# Reshaping a minibinder against RidA

The target was RidA, a bacterial enamine deaminase. The site lay on its surface loops, where aromatic side chains sat among polar groups and exposed backbone. Every structure and binding effect described here was inferred by computation, and none was observed experimentally.

Target sequence: MRIKQINPAALYDGAPFGMSQATVDSGSGLVFVSGQVDWDTNYQVKHDSIEAQAESALQNLLTVLDAAGSSAGNVLQLRVYVRGELGDYMETLAPMMSKYFGASRPALTGIGVASLASPQTLIEIEAVARVCDE

Starting binder, a helical miniprotein of 81 residues: GLEERIDDLGRRALAAAEKTPHPILRLPAKFLVANVDSGDWEAVLKALKRFKPQDDYQREVIDLLIQLAEAIIELRRRRRQ

Here is the predicted structure of the unmutated complex.
């Protein structure tokens, strides 16, 4: 199949929303990762703080990347969406991004938005990555 | 027949989704009913069966969507024969 759908069982299933957790273009090796959020497998937000939600979303991102044959070091672009004013969260989020991606320094956009996946969702992280070289 | 049952289940699922106070199933219900003729209904059914409804409104919506998915899968099986 030229386009692979990535849906690890450890994460919520996007099929009822018409989506996959990621898609892989086999020809280019590019991985497009759906925005990761702090949802359990029943689509419920688990944590109250943006720090805990970001940690959860980043761990979910690593799970999807691994299932896609990729890794944090192969992330090309990150988009980080926060509900509200981005500047209010930078001191919390910047060290977390550095912890997960600092060595690779991917392209990154941070954006403040009015709403995300659910009313309690404070952060969403999407990525474009490449499959690992051998 | 089965086509009429699918239409009925779709209408009932949308009506039930409009009544739920928690909106998480509204978008899936609208998406699924709009895509009866397409989509990966085997994957949809699997995901719907894993869902744990948080209240009676969600239970009604999820039960109708499961029945809808099962009916669509059966219709597709009959058309392949």

At the start, binder helix 2 rested Ile24 against target Trp39 and Tyr43, Pro28 against target Pro16 and Phe17, and Phe31 against target Phe17 and Gly18. In helix 3, Val44 met target Ala15, Ala47 met target Asp13 and Pro16, and Arg50 hydrogen-bonded to the backbone of target Ala9. In the following loop, Phe51 lay against target Asn42 and Tyr43, and the Lys52 backbone bonded to that asparagine. All substitutions were made in the binder, each trial starting from the best design so far.

## Trial 1

Leu32→Lys + Leu48→Asp brought a large predicted loss in engagement of the target. Both leucines had only grazed target Pro16, and the variant could not be placed reliably. Charges may have been unwelcome beside that nonpolar ring, or may have disturbed the binder's own helix packing.

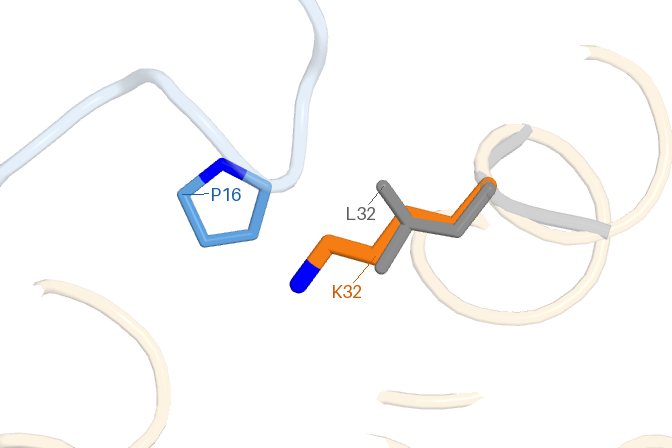
Leu32→Lys laid onto the earlier design's pose near target Pro16, with the old side chain gray, the new one orange and target residues blue. Here and below, any dashes link polar atoms that lie close in one sampled model; the text follows the consensus of the predictions, so the two can differ.

## Trial 2

The modelled interface after Arg50→Phe + Phe51→Val was far less stable, with no dependable pose. Phenylalanine could not supply the arginine's hydrogen bond to the target Ala9 backbone, and valine offered less surface to target Asn42 and Tyr43. This trial could not apportion the blame.

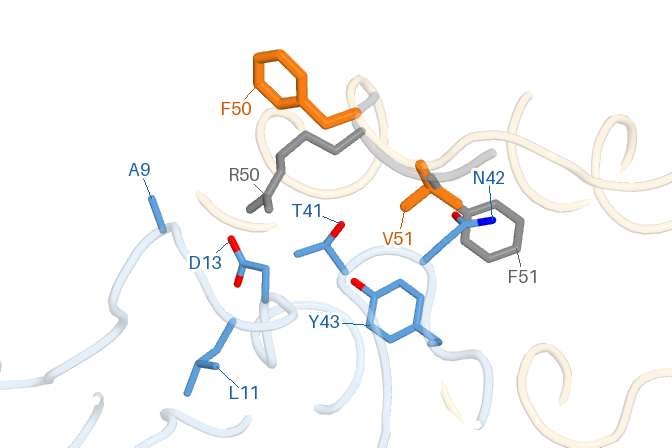
Arg50→Phe + Phe51→Val with target Ala9, Leu11, Asp13, Thr41, Asn42 and Tyr43.

## Trial 3

Gly1→Ser made predicted binding essentially no different. Neither residue held a lasting contact with the target from the binder's N-terminus, and glycine stayed.

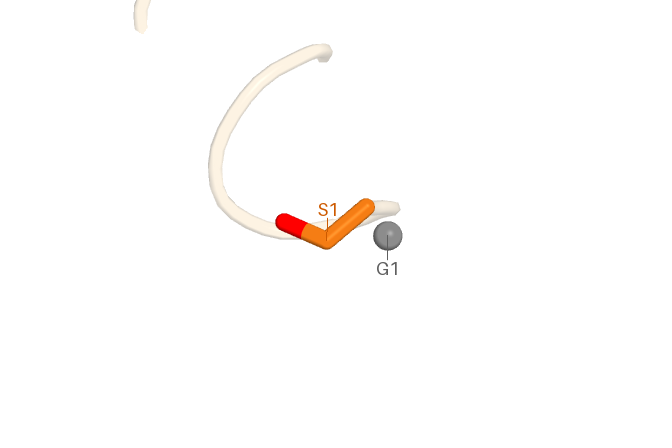
Gly1→Ser, with no target residue close enough to be drawn.

## Trial 4

Predicted binding strength for Pro28→Met was higher than for the starting design, and the substitution was kept. Methionine preserved this helix 2 position's contacts with target Pro16 and Phe17 and also reached target Tyr43. Its flexible, nonpolar side chain probably filled the space among those rings better. Elsewhere, binder His22 bonded to the target Asn42 backbone, Ile24 reached target Ser118 and Leu27 met target Phe17, while binder Val44 left target Ala15.

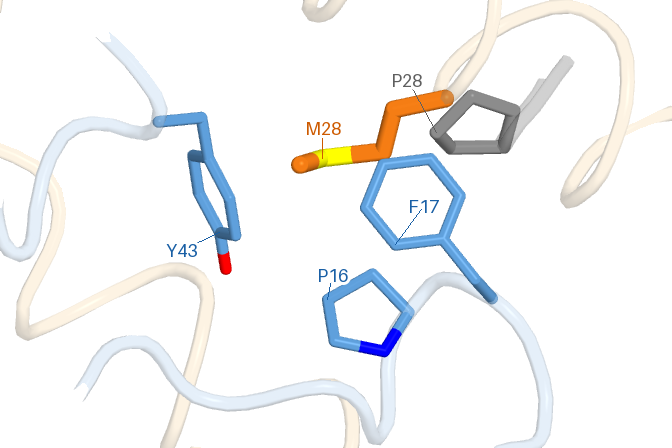
Pro28→Met with target Pro16, Phe17 and Tyr43.

## Trial 5

Pro23→Asp + Gln58→Glu improved predicted engagement, and both were carried forward. In helix 2, Asp23 settled against target Pro119, which the proline had only brushed, and binder Ile24 gained target Ala117. In helix 4, Glu58 stayed at the fringe of target Gln44. Aspartate often suits the start of a helix, but neither substitution was tested alone.

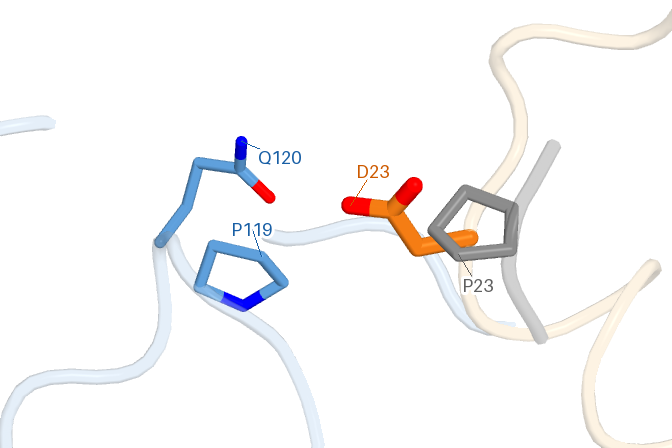
Pro23→Asp with target Pro119 and Gln120.

## Trial 6

After Leu32→Pro + Gln54→Phe, the interface was predicted to be much less stable, and no convincing complex emerged. Leu32 had by now been resting against target Pro16, whereas loop residue Gln54 only skimmed target Asn42. A proline well inside helix 2 could have distorted the binding face, though the phenylalanine may also have contributed.

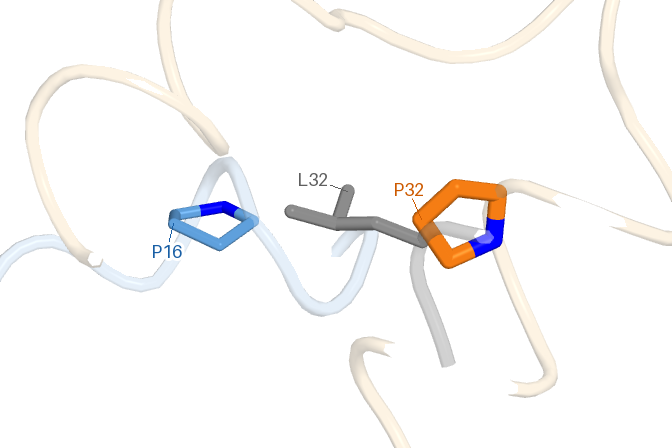
Leu32→Pro with target Pro16.

## Trial 7

Met28→Arg made predicted binding far weaker and left the pose uncertain. Methionine had been nestled among target Pro16, Phe17 and Tyr43. Arginine was also long and flexible, so the likely problem was burying its bulky charged tip among those rings.

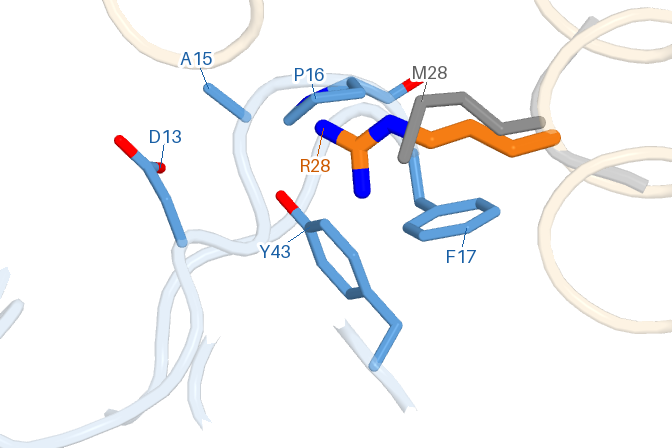
Met28→Arg laid onto the earlier design's pose, with target Asp13, Ala15, Pro16, Phe17 and Tyr43.

## Trial 8

Computed binding strength for Leu27→Phe + Lys30→Ser fell below that of the best design so far. In helix 2, position 27 still met target Phe17, and position 30 had no stable contact either way. However, binder His22, Asp23 and Ile24 lost their packing with target Tyr43, Pro119 and Ala117, respectively. The larger ring may have nudged this end of the helix away, although serine's weaker helix preference could also have mattered.

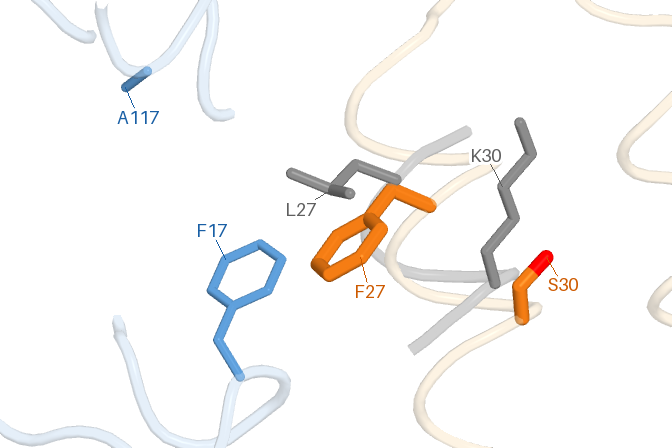
Leu27→Phe + Lys30→Ser with target Phe17 and Ala117.

## Trial 9

Phe51→Gln gave a loss in modelled engagement. Glutamine kept target Tyr43 and bonded to the target Thr41 backbone, but gave up packing with target Asn42. Binder Glu58 gained a hydrogen bond to that asparagine as the Lys52 backbone lost its own, and binder Asp23 and Ile24 slipped from target Pro119 and Ala117. The new polar contacts apparently did not repay replacing a nonpolar side chain here.

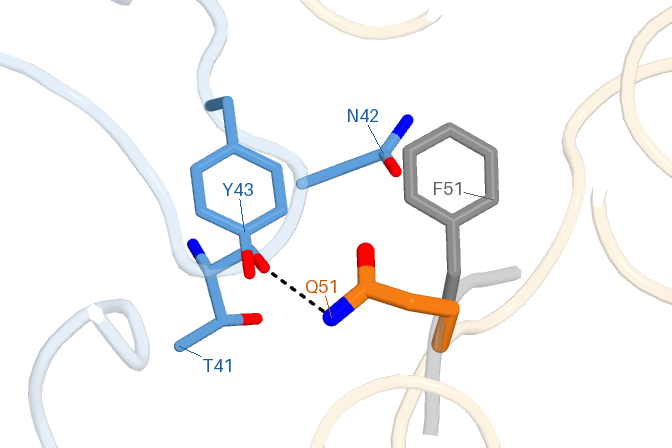
Phe51→Gln with target Thr41, Asn42 and Tyr43.

## Trial 10

The interface after Leu32→Val + Ala47→Pro + Phe51→Leu + Glu58→Gln was computed to be far less stable. The contacts did not explain this: all four positions kept their partners, and binder Gln54 even gained a hydrogen bond to target Gln44. Proline within helix 3, facing target Asp13 and Pro16, was a reasonable but unproven suspect.

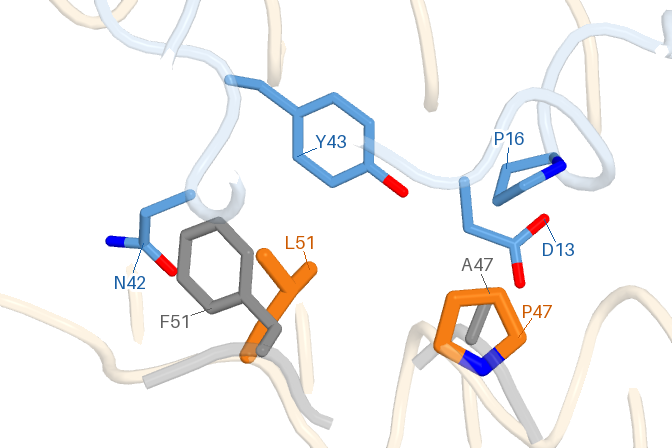
Ala47→Pro + Phe51→Leu with target Asp13, Pro16, Asn42 and Tyr43.

## Trial 11

Ile24→Tyr + Leu27→Tyr + Met28→Gly + Phe31→Tyr made expected binding much weaker. Tyr24 kept target Phe17 and Tyr43 and bonded to target Gln44, but lost target Trp39, Ala117 and Ser118. Gly28 scarcely reached the rings methionine had contacted. Tyr27 retained target Phe17, while Tyr31 traded target Pro16 for Gly18. Binder His22 also lost its hold on target Asn42, Tyr43 and Gln44. Together, the changes probably spoiled the close nonpolar fit of helix 2.

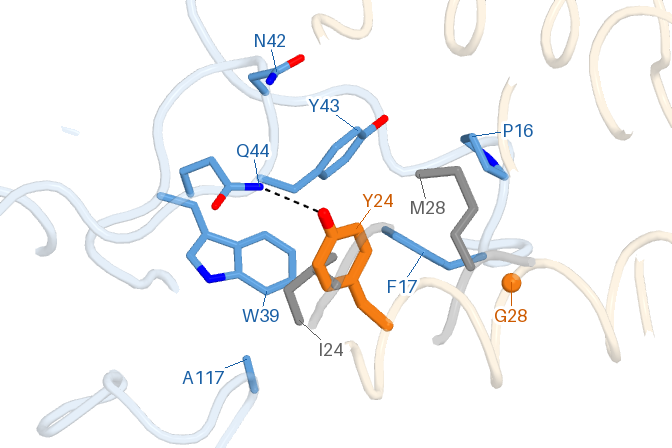
Ile24→Tyr + Met28→Gly with target Pro16, Phe17, Trp39, Asn42, Tyr43, Gln44 and Ala117.

## Trial 12

Predicted binding for Ala47→Tyr + Arg50→Thr was far below that of the best design so far, with no trustworthy pose. Ala47 had sat directly against target Asp13 and Pro16, where a tyrosine may not have fitted. Arg50 was only grazing target Asn42 at this stage, but its replacement could not be excluded as a cause.

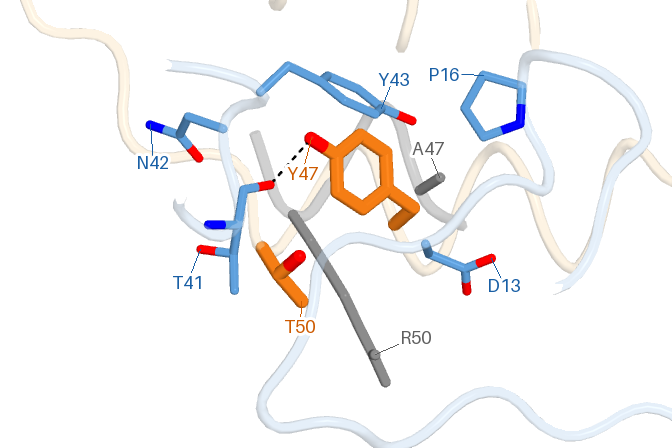
Ala47→Tyr + Arg50→Thr with target Asp13, Pro16, Thr41, Asn42 and Tyr43.

## Trial 13

Phe51→Val improved computed engagement and was kept. Valine still lay against target Asn42 and Tyr43. Binder His22 moved its hydrogen bond from the backbone of target Asn42 to that of Tyr43, Asp23 bonded to target Gln120, and Gln54 met target Gln44, although binder Ile24 lost target Ala117. A compact nonpolar residue perhaps let its neighbors seat better. In hindsight, this pointed to Arg50→Phe in trial 2, though the surrounding sequence had since changed.

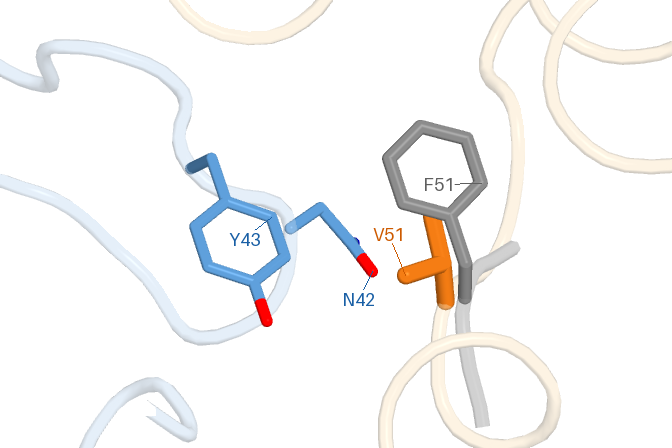
Phe51→Val with target Asn42 and Tyr43.

## Trial 14

After Pro21→Asp + Ala29→Val + Gln54→Lys + Tyr57→Asp, the modelled interface was more stable, and all four were retained. The contacts offered no explanation. Positions 21, 29 and 57 had no persistent target partner before or after, and Lys54 largely gave up the glutamine's packing and hydrogen bond with target Gln44. The benefit may have come indirectly, through the binder's shape or charge.

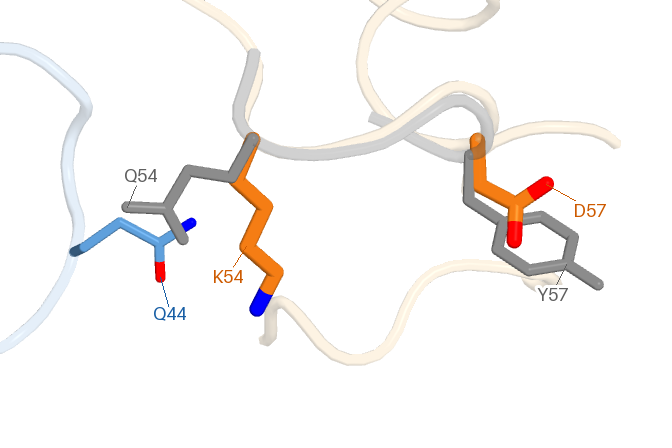
Gln54→Lys + Tyr57→Asp with target Gln44.

## Trial 15

Leu32→Met left predicted binding about the same, so leucine stayed. Either side chain lay against target Pro16, suggesting that similar nonpolar residues were interchangeable here. Binder Val44 regained target Ala15, while Ile24 lost target Phe17.

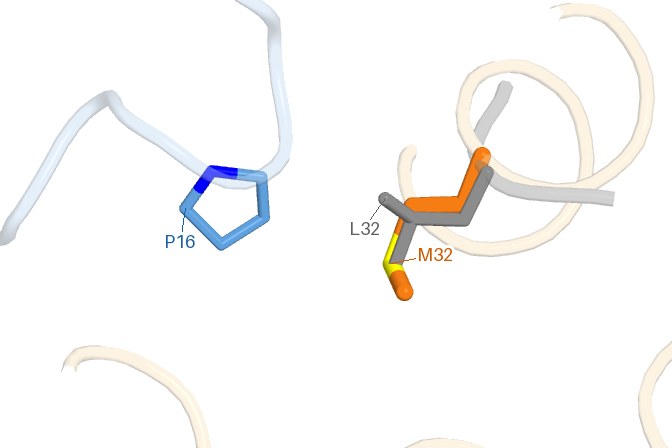
Leu32→Met with target Pro16.

## Trial 16

Expected binding strength for Ile24→Leu was lower than for the best design so far. Leucine kept target Trp39, Tyr43 and Ser118 and gained Ala117, but lost Phe17. That contact had also gone in trial 15 without evident cost, so the overall fit of isoleucine's branched shape was probably what mattered.

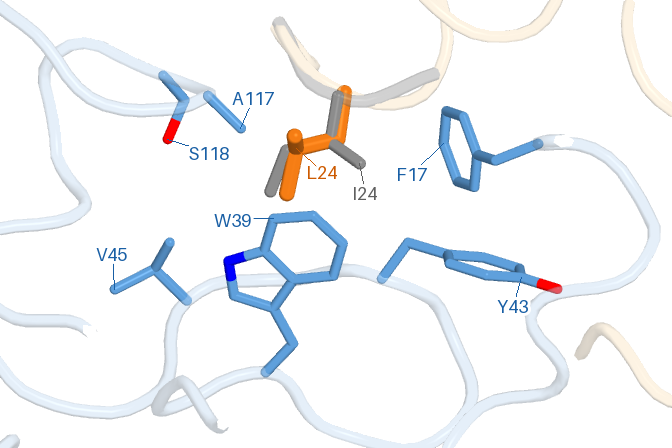
Ile24→Leu with target Phe17, Trp39, Tyr43, Val45, Ala117 and Ser118.

## Trial 17

Asp23→Asn + Met28→Leu + Phe31→Thr + Val44→Ala caused a large predicted loss of engagement, and the binder had no well-defined position. Asp23 had contacted target Pro119 and Gln120, Met28 and Phe31 had shared target Pro16 and Phe17, and binder Val44 had been peripheral. Swapping a broad ring for small, polar threonine plausibly hurt, but no substitution was isolated.

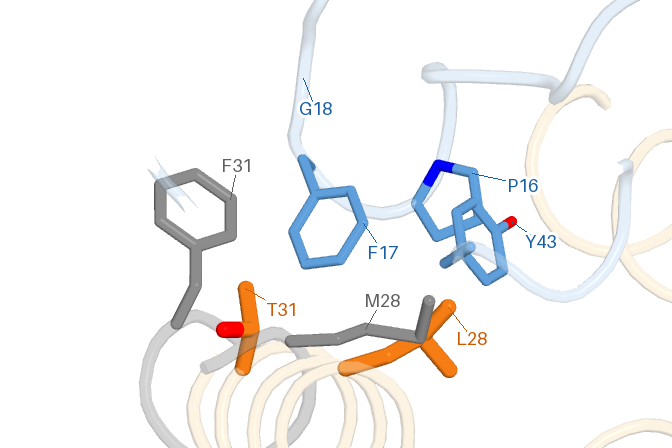
Met28→Leu + Phe31→Thr with target Pro16, Phe17, Gly18 and Tyr43.

## Trial 18

The interface after His22→Gln + Ile24→Val + Arg50→Lys + Lys54→Pro was predicted to be less stable. Gln22 kept the bond to the target Tyr43 backbone, but lost histidine's packing with that residue and its bond to target Gln44. The shorter Val24 lost target Phe17 and Ser118. Lys50 preserved a salt bridge with target Asp13, but not arginine's bonds to the backbone of target Ala9 and Leu11. Position 54 stayed marginal, and binder Val51 picked up target Asn42. These small losses may have added up.

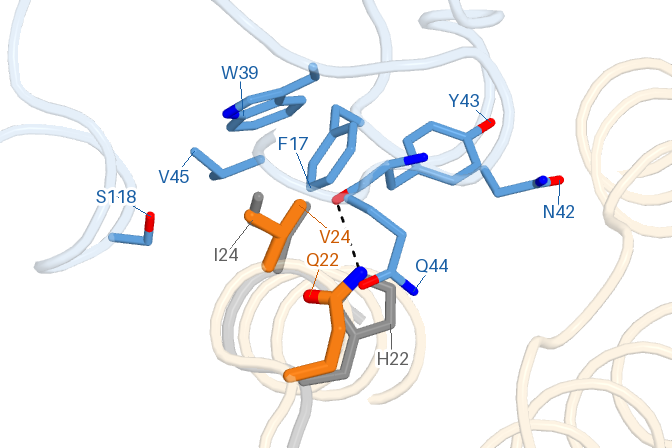
Ile24→Val + His22→Gln with target Phe17, Trp39, Asn42, Tyr43, Gln44, Val45 and Ser118.

## Trial 19

Ala47→Gly made modelled binding far weaker. Without the methyl group, the position lost target Pro16 and hardly reached target Asp13. Binder Asp23 also lost its packing with target Pro119, though His22 gained a bond to the target Asn42 backbone. Glycine probably both left a gap and loosened helix 3.

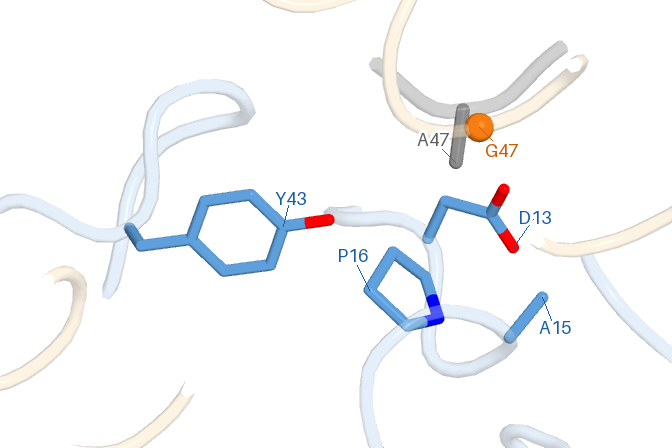
Ala47→Gly with target Asp13, Ala15, Pro16 and Tyr43.

## What the target wanted

The best design overall came from trial 14 and carried Pro21→Asp + Pro23→Asp + Pro28→Met + Ala29→Val + Phe51→Val + Gln54→Lys + Tyr57→Asp + Gln58→Glu. Its interface was modelled with confidence, and its predicted binding was far better than at the start.

Final binder: GLEERIDDLGRRALAAAEKTDHDILRLMVKFLVANVDSGDWEAVLKALKRVKPKDDDEREVIDLLIQLAEAIIELRRRRRQ

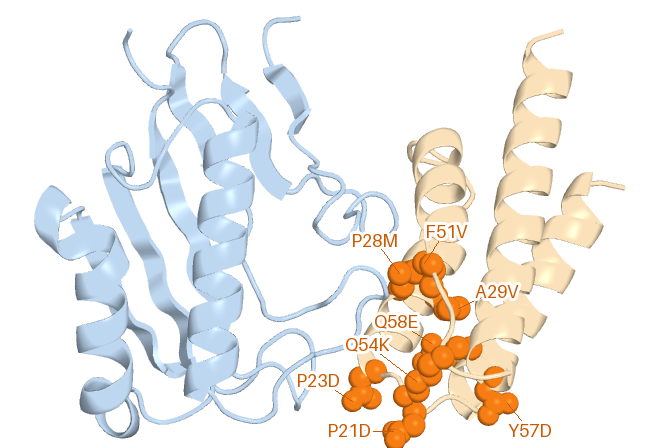
The final complex, with the target pale blue, the binder pale orange and side chains that differ from the start as orange spheres.

The predictions favored a closely fitted nonpolar face on binder helix 2, covering target Pro16, Phe17, Trp39 and Tyr43. Isoleucine was preferred to leucine at 24, methionine to proline or arginine at 28, and either leucine or methionine served at 32. Leu27 and Phe31 completed the face, though neither was varied alone. Beyond that helix, the predictions favored alanine's methyl at 47, against target Asp13 and Pro16, and compact valine at 51, against target Tyr43.

Polar binder residues bordered this core. His22 bonded to target Gln44 and the Tyr43 backbone, Asp23 to target Gln120, the Lys52 backbone to target Asn42, and Glu58 to target Gln44. Arg50 paired with target Asp13 while bonding to the backbone of target Ala9 and Leu11. Their individual contributions were not isolated.

The predictions argued most directly against arginine at 28, glycine at 47 and glutamine at 51. Less certainly, they disfavored charges at 32 and 48, prolines within the contact helices, and larger aromatics at 24, 27 and 47. An added hydrogen bond did not reliably help when it came at the expense of close packing.